Scientist: The target is a DUF2442 domain-containing protein from Bacteroidota: MNTLERTLSIINVSFKDNSTMILDLSNKRSVYIPLNEFPVIAALTSEERGDFEIIDDEYLSFLEIDEIYSLKELIG

The starting nanobody, numbered sequentially along its chain, is: QVQLQESGGGLVQPGGSLRLSCAASGFTSSIRYERWYRQAPGEEREFVAFIFASGGGTNYADSVKGRFTISRDNGKNTLYLQMNSLKPEDTAVYFCVATTRSRVESWGQGTQVTVSS

In silico complex, binder last:
Amino acid sequence: MNTLERTLSIINVSFKDNSTMILDLSNKRSVYIPLNEFPVIAALTSEERGDFEIIDDEYLSFLEIDEIYSLKELIG
Amino acid sequence: QVQLQESGGGLVQPGGSLRLSCAASGFTSSIRYERWYRQAPGEEREFVAFIFASGGGTNYADSVKGRFTISRDNGKNTLYLQMNSLKPEDTAVYFCVATTRSRVESWGQGTQVTVSS
Repeated sequence: MNTLERTLSIINVSFKDNSTMILDLSNKRSVYIPLNEFPVIAALTSEERGDFEIIDDEYLSFLEIDEIYSLKELIG
Repeated sequence: QVQLQESGGGLVQPGGSLRLSCAASGFTSSIRYERWYRQAPGEEREFVAFIFASGGGTNYADSVKGRFTISRDNGKNTLYLQMNSLKPEDTAVYFCVATTRSRVESWGQGTQVTVSS
């Protein structure tokens, strides 16, 4: 496994206009993801989406739902 | 507070199987999710597997996908890791970790798994 591929981490998650999820990454880039690609996340209210946890720098979970998303899954 | 105790480690030949257990006690209803980690000597701890306490989603490190299965017995408050097709690279101390809905982590003391001929 290439160590450079393993260094990419989720630094922060934010949302725009209830339509876009923004991932800030450890390489100082941000990825903009349409929420309609993740219907369970899209169904959350703005308050619920703000209550998230980044696990092991690589996984995203929201306290309102029992789902976990890997960075690889999110950026596809 | 949640207390965790791992068991089931041991010596096994390559290609063999082991099942690890992690018994939880205390305020176990507060647990949101559980994980297995492993650590080989001189290395950092490595994520192995994840499960929600509700029985929802799971996730695995790429290095163990298809070989390891995480599960829970809700009636016993016990987390399991079924390890099949074991390789020497799987040799490590395995830790269970529980995280509550208030983001409090509790760690077990670990159980040694050694894969060697």

Colleague: Every structure and outcome here is a computed prediction, not a laboratory measurement.

Scientist: If we introduce N59V in CDR2, should we expect the binder to improve?

Colleague: Yes, improvement is expected. The binder's asparagine rests against target Y59, and valine keeps that contact while also reaching target I68. A branched hydrocarbon probably suits these aromatic and aliphatic neighbours better than a polar amide does. This variant becomes the incumbent.

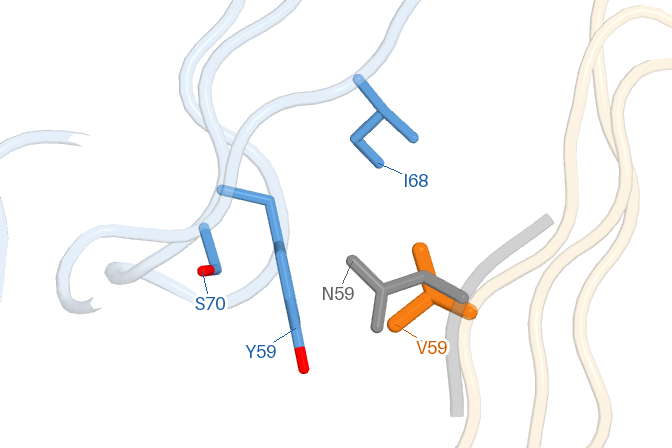
N59V beside target Y59, I68 and S70, with the old side chain gray, the new one orange and the target's residues blue. Throughout, dashed lines are the polar contacts of just the one model drawn; the discussion ignores those that don't recur across predictions.

Scientist: Do R32N in CDR1 and F52H in CDR2 push predicted affinity up or down?

Colleague: Down. Binder R32 forms a salt bridge with target E53, hydrogen-bonds to S61 and the backbone of F62 and I65, and leans on L63. The shorter asparagine only grazes L63. Binder F52 lies across target D66, E67 and I68, whereas histidine keeps just D66. Binder R35 also loses its salt bridge to target D56. Either swap could be responsible.

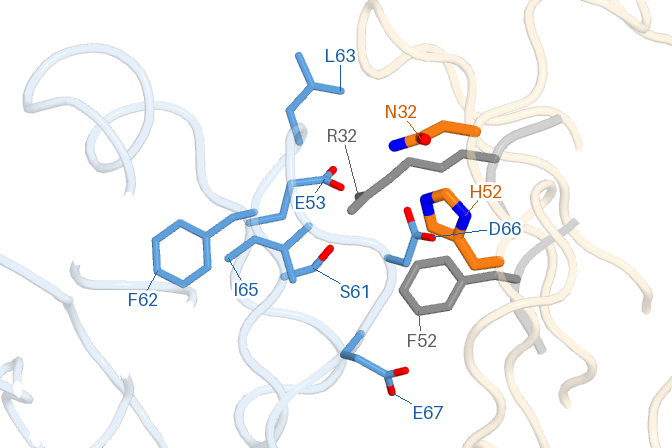
R32N and F52H with target E53, S61, F62, L63, I65, D66 and E67.

Scientist: Would a variant with F52R and V59N be preferred over the incumbent?

Colleague: No, the incumbent is predicted to bind far better. The variant has no reliable placement, so its contacts are unknown. It gives up the ring and the valine that both meet target I68, and I suspect that a positive charge near target D66 and E67 cannot replace that packing.

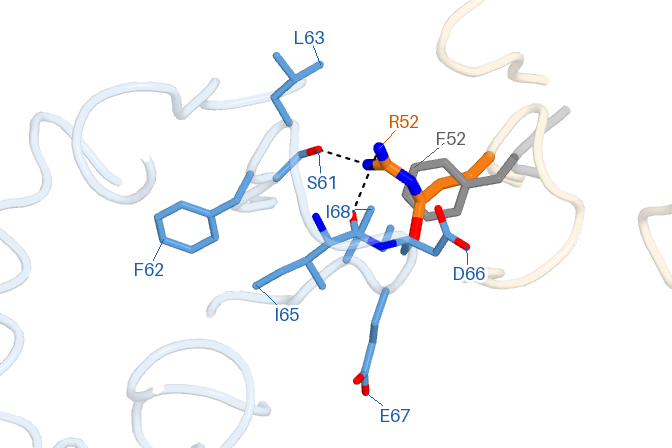
F52R with target S61, F62, L63 and I65 through I68.

Scientist: Are S54H in CDR2 and R101M in CDR3 expected to increase affinity?

Colleague: No, a decrease is expected. Binder S54 hydrogen-bonds to target D66, which the bulkier histidine merely brushes. At binder position 101, arginine and methionine alike only skim target L63. The lost hydrogen bond is a plausible cause, though removing a positive charge near an acidic surface could also matter.

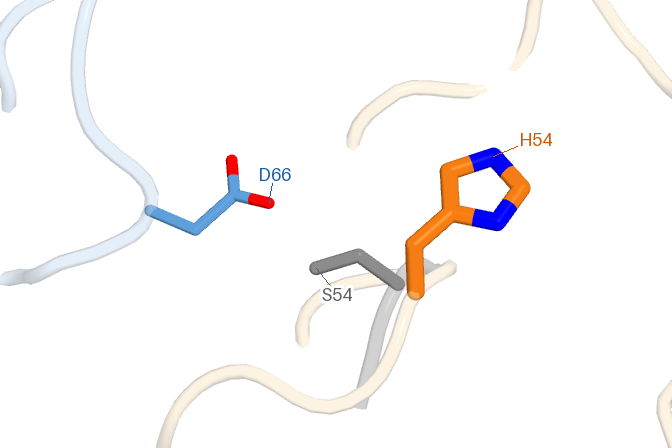
S54H next to target D66.

Scientist: With Y33L in CDR1 and R103H in CDR3, should we expect an improvement?

Colleague: No, expect a steep decline, with no trustworthy model of the complex. Binder Y33 hydrogen-bonds to target E53 and sits against E53 and I55. Binder R103 pairs with target D51, bonds to the target's F52 backbone and also contacts E53. Leucine has no hydroxyl, and histidine is shorter than arginine and mostly neutral, so both sets of interactions are at risk.

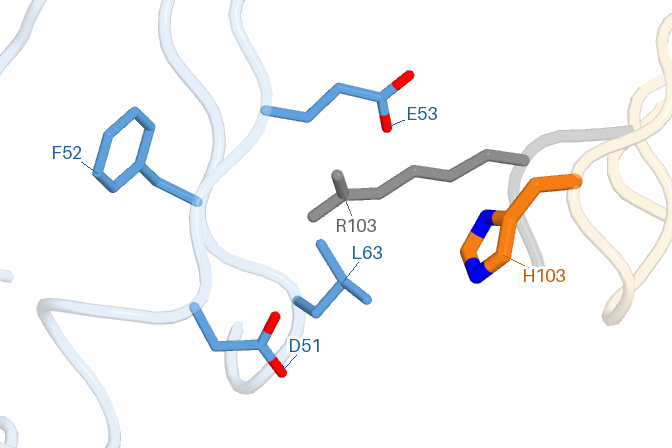
R103H, laid onto the earlier design's pose, with target D51, F52, E53 and L63.

Scientist: Which way do F50V and F52G, both in CDR2, move predicted affinity?

Colleague: Down. Valine preserves the contact that binder F50 makes with target I68, but glycine leaves only faint contact with target D66 and I68 where the ring used to lie. Binder S54 gains a backbone hydrogen bond to D66, and R101 settles against target L63, apparently without making up for the lost aromatic surface.

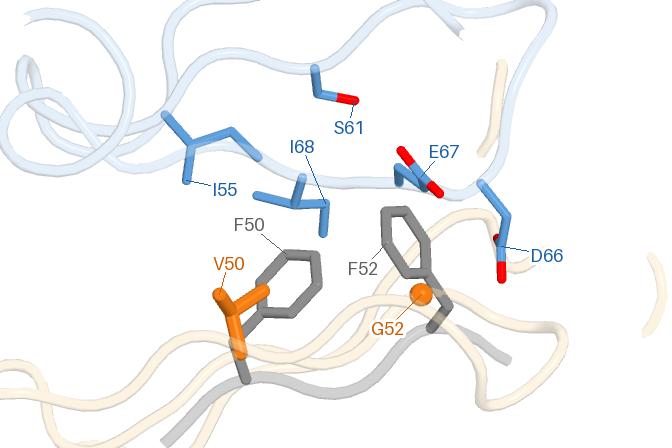
F50V and F52G with target I55, S61, D66, E67 and I68.

Scientist: Would the R103P variant be preferred for engaging the target?

Colleague: No, neither it nor the incumbent is predicted to bind better, so the incumbent stays. Proline gives up the salt bridge to target D51 and the bond to the target's F52 backbone, and hardly reaches E53. The contacts don't explain why this costs so little. Perhaps a stiffer CDR3 compensates.

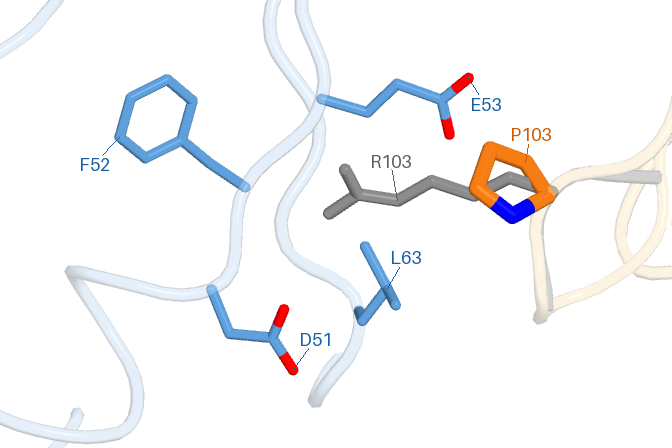
R103P with target D51, F52, E53 and L63.

Scientist: Is the pair R32S and F52L expected to raise affinity?

Colleague: No, a large decrease is expected, and the binder's position becomes uncertain. Serine is probably too short to span target E53, S61 and the nearby backbone as arginine does. Leucine stays hydrophobic but lacks the flat face that covers target D66 through I68. Their effects can't be separated.

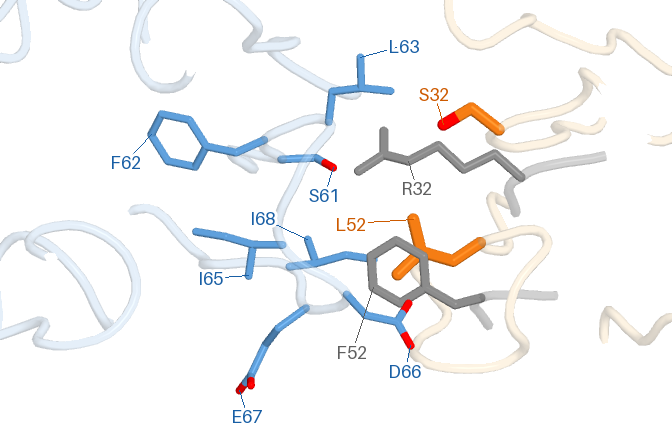
R32S and F52L with target S61, F62, L63 and I65 through I68.

Scientist: If we introduce F52M along with T99V in CDR3, should the binder improve?

Colleague: No, expect a sharp decline, again without a dependable bound structure. Binder T99 has only marginal contact with target E53, while the binder's F52 ring covers a stretch of target loop. That makes the flexible methionine a natural suspect, although valine also removes a hydroxyl beside an acid.

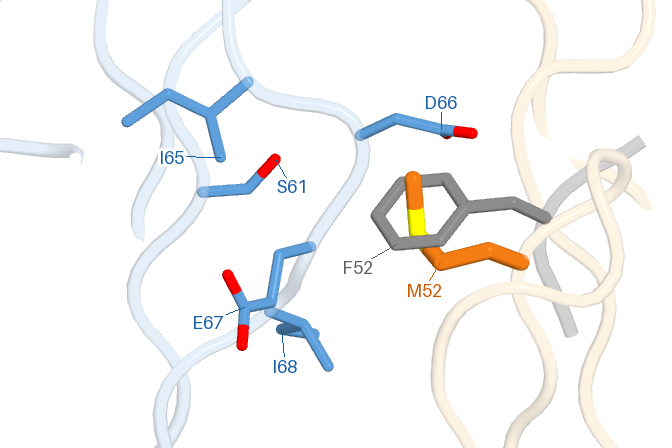
F52M with target S61 and I65 through I68.

Scientist: Does F50S alone send predicted affinity up or down?

Colleague: Far down, and no convincing complex emerges. Binder F50 rests against target I68, a contact that valine maintained earlier in a variant that declined less. I infer that this position needs a hydrophobic side chain, and that serine is too small and polar.

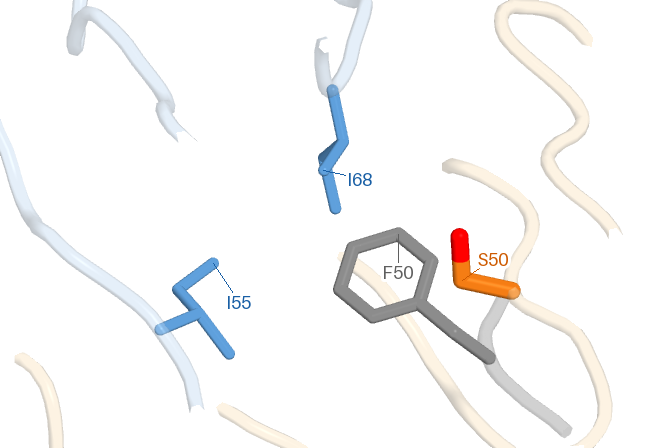
F50S near target I55 and I68.

Scientist: Would a variant with T99S and R103K be preferred over the incumbent?

Colleague: Yes, it is predicted to bind better and becomes the incumbent. Lysine retains arginine's salt bridge to target D51, its bond to the target's F52 backbone and its contact with E53, and adds packing against L63. Serine loses threonine's faint contact with E53, and binder R32 lets go of the target backbone at F62 and I65. Lysine's extra packing may help, but the gain belongs to the pair.

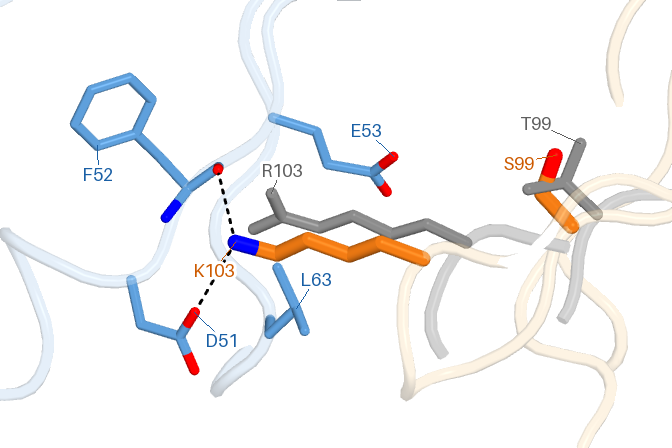
T99S and R103K with target D51, F52, E53 and L63.

Scientist: Is K103L expected to increase affinity?

Colleague: No, a decrease is expected. Leucine still lies against target E53 and L63, but it cannot pair with D51 or bond to the target's F52 backbone. Binder R32 regains its bond to target F62. Lysine's charged tip seems useful here, though the proline result suggests that charge is not indispensable at this position.

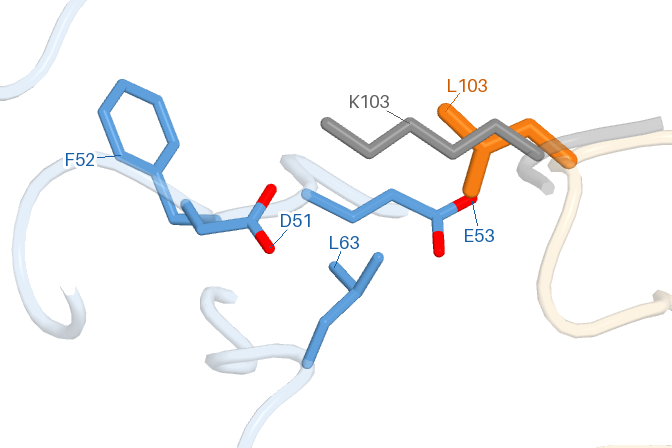
K103L with target D51, F52, E53 and L63.

Scientist: Should we expect Y33F and R35H, both in CDR1, to improve the binder?

Colleague: No, expect a large decline, with no credible docking arrangement. Phenylalanine lacks the hydroxyl that binder Y33 offers target E53. Binder R35 contacts target I55 and forms a salt bridge with D56, which a short, largely neutral histidine is unlikely to reproduce. Either loss could contribute.

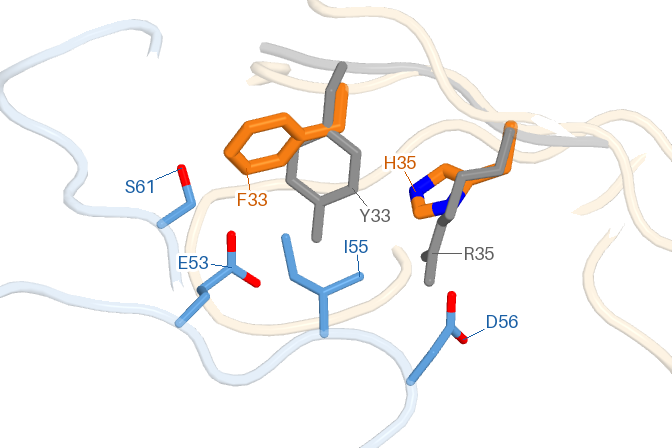
Y33F and R35H, laid onto the earlier design's pose, with target E53, I55, D56 and S61.

Scientist: What is your view of R35Y: is predicted affinity up or down?

Colleague: Steeply down, and the complex is too uncertain to read contacts from. Tyrosine cannot form arginine's salt bridge with target D56, but shape may be the problem, since a rigid ring could crowd the space beside target I55 and D56.

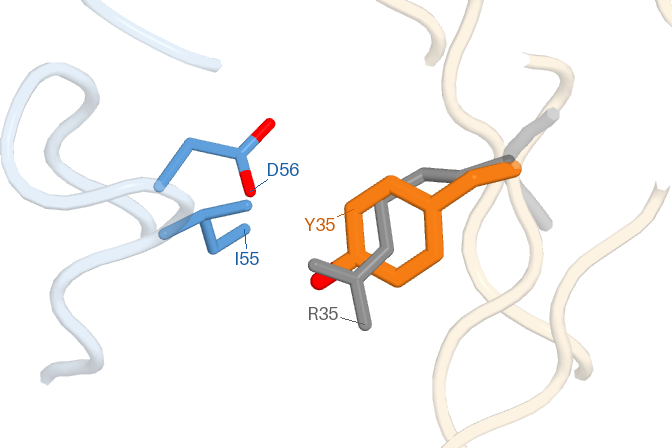
R35Y beside target I55 and D56.

Scientist: Would R35V with G57P in CDR2 be preferred over the incumbent?

Colleague: Yes, this variant is predicted to bind better, and it takes over. Valine makes no lasting target contact, so the salt bridge to target D56 goes, as does the hydrogen bond to it from binder Y37. However, binder F50 now reaches target I55, and binder S99 hydrogen-bonds to target E53. Proline lightly touches target D66 through I68, where glycine only skimmed I68. Valine may make room while proline steadies the loop, though neither is tested alone. Since the salt bridge is dispensable here, crowding looks the likelier explanation for R35Y.

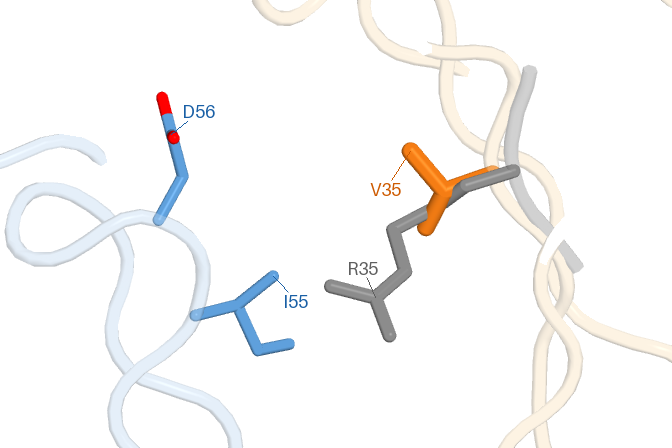
R35V beside target I55 and D56.

Scientist: Are Y33W and F52L expected to increase affinity?

Colleague: No, a large decrease is expected. Tryptophan keeps tyrosine's hydrogen bond to target E53 and its contacts with E53 and I55, but leucine holds only target D66, losing E67 and I68. Binder S99 also loses its bond to E53, and Y37 leaves target D56. Leucine's poorer coverage may be the cause, or tryptophan's bulk may disturb its neighbours.

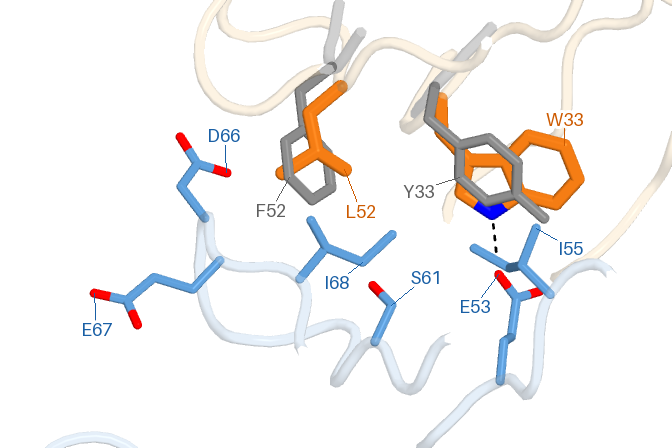
Y33W and F52L with target E53, I55, S61, D66, E67 and I68.

Scientist: If we introduce Y33A and P57I, should we expect improvement?

Colleague: No, expect a large decline. Alanine abandons tyrosine's hold on target E53 and I55, while isoleucine, like proline, only brushes the loop around target D66. Binder R32 gains backbone bonds and a salt bridge to D66, but binder Y37, F47 and S99 lose their contacts with target D56, Y59 and E53, respectively. Removing the tyrosine may unsettle the interface, as may freeing the loop from proline.

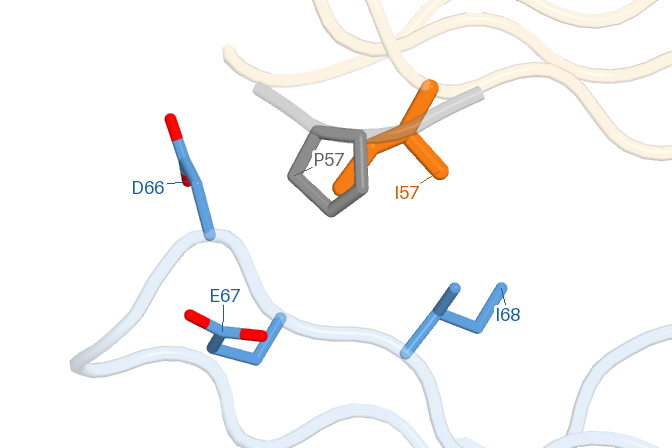
P57I with target D66, E67 and I68.

Scientist: Which design is best overall?

Colleague: The incumbent carrying R35V, G57P, N59V, T99S and R103K. It is predicted to bind far better than the start, with a confidently modelled interface. Its sequence is: QVQLQESGGGLVQPGGSLRLSCAASGFTSSIRYEVWYRQAPGEEREFVAFIFASGGPTVYADSVKGRFTISRDNGKNTLYLQMNSLKPEDTAVYFCVASTRSKVESWGQGTQVTVSS

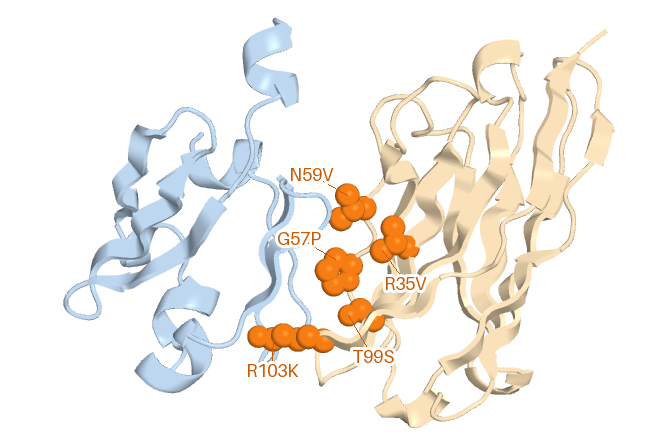
The whole final complex, with the target pale blue, the binder pale orange and the side chains that differ from the start as orange spheres.

Scientist: What does this target want from a binder?

Colleague: The predictions favor hydrophobic cover for target I55, Y59 and I68, supplied by binder F47, F50, F52 and V59. They favor hydrogen-bond donors and positive charges facing the nearby acids: binder R32, Y33 and S99 at target E53, S54 at D66, and lysine at 103 for D51 and the adjacent backbone. Valine at binder 35 and proline at 57 do well together, even without a salt bridge to target D56.

They argue against a small polar residue at binder 50, a ring at 35 and leucine in place of K103. Every variant replacing binder R32, Y33 or F52 also fares worse, so those are worth keeping, although each was only changed alongside another swap.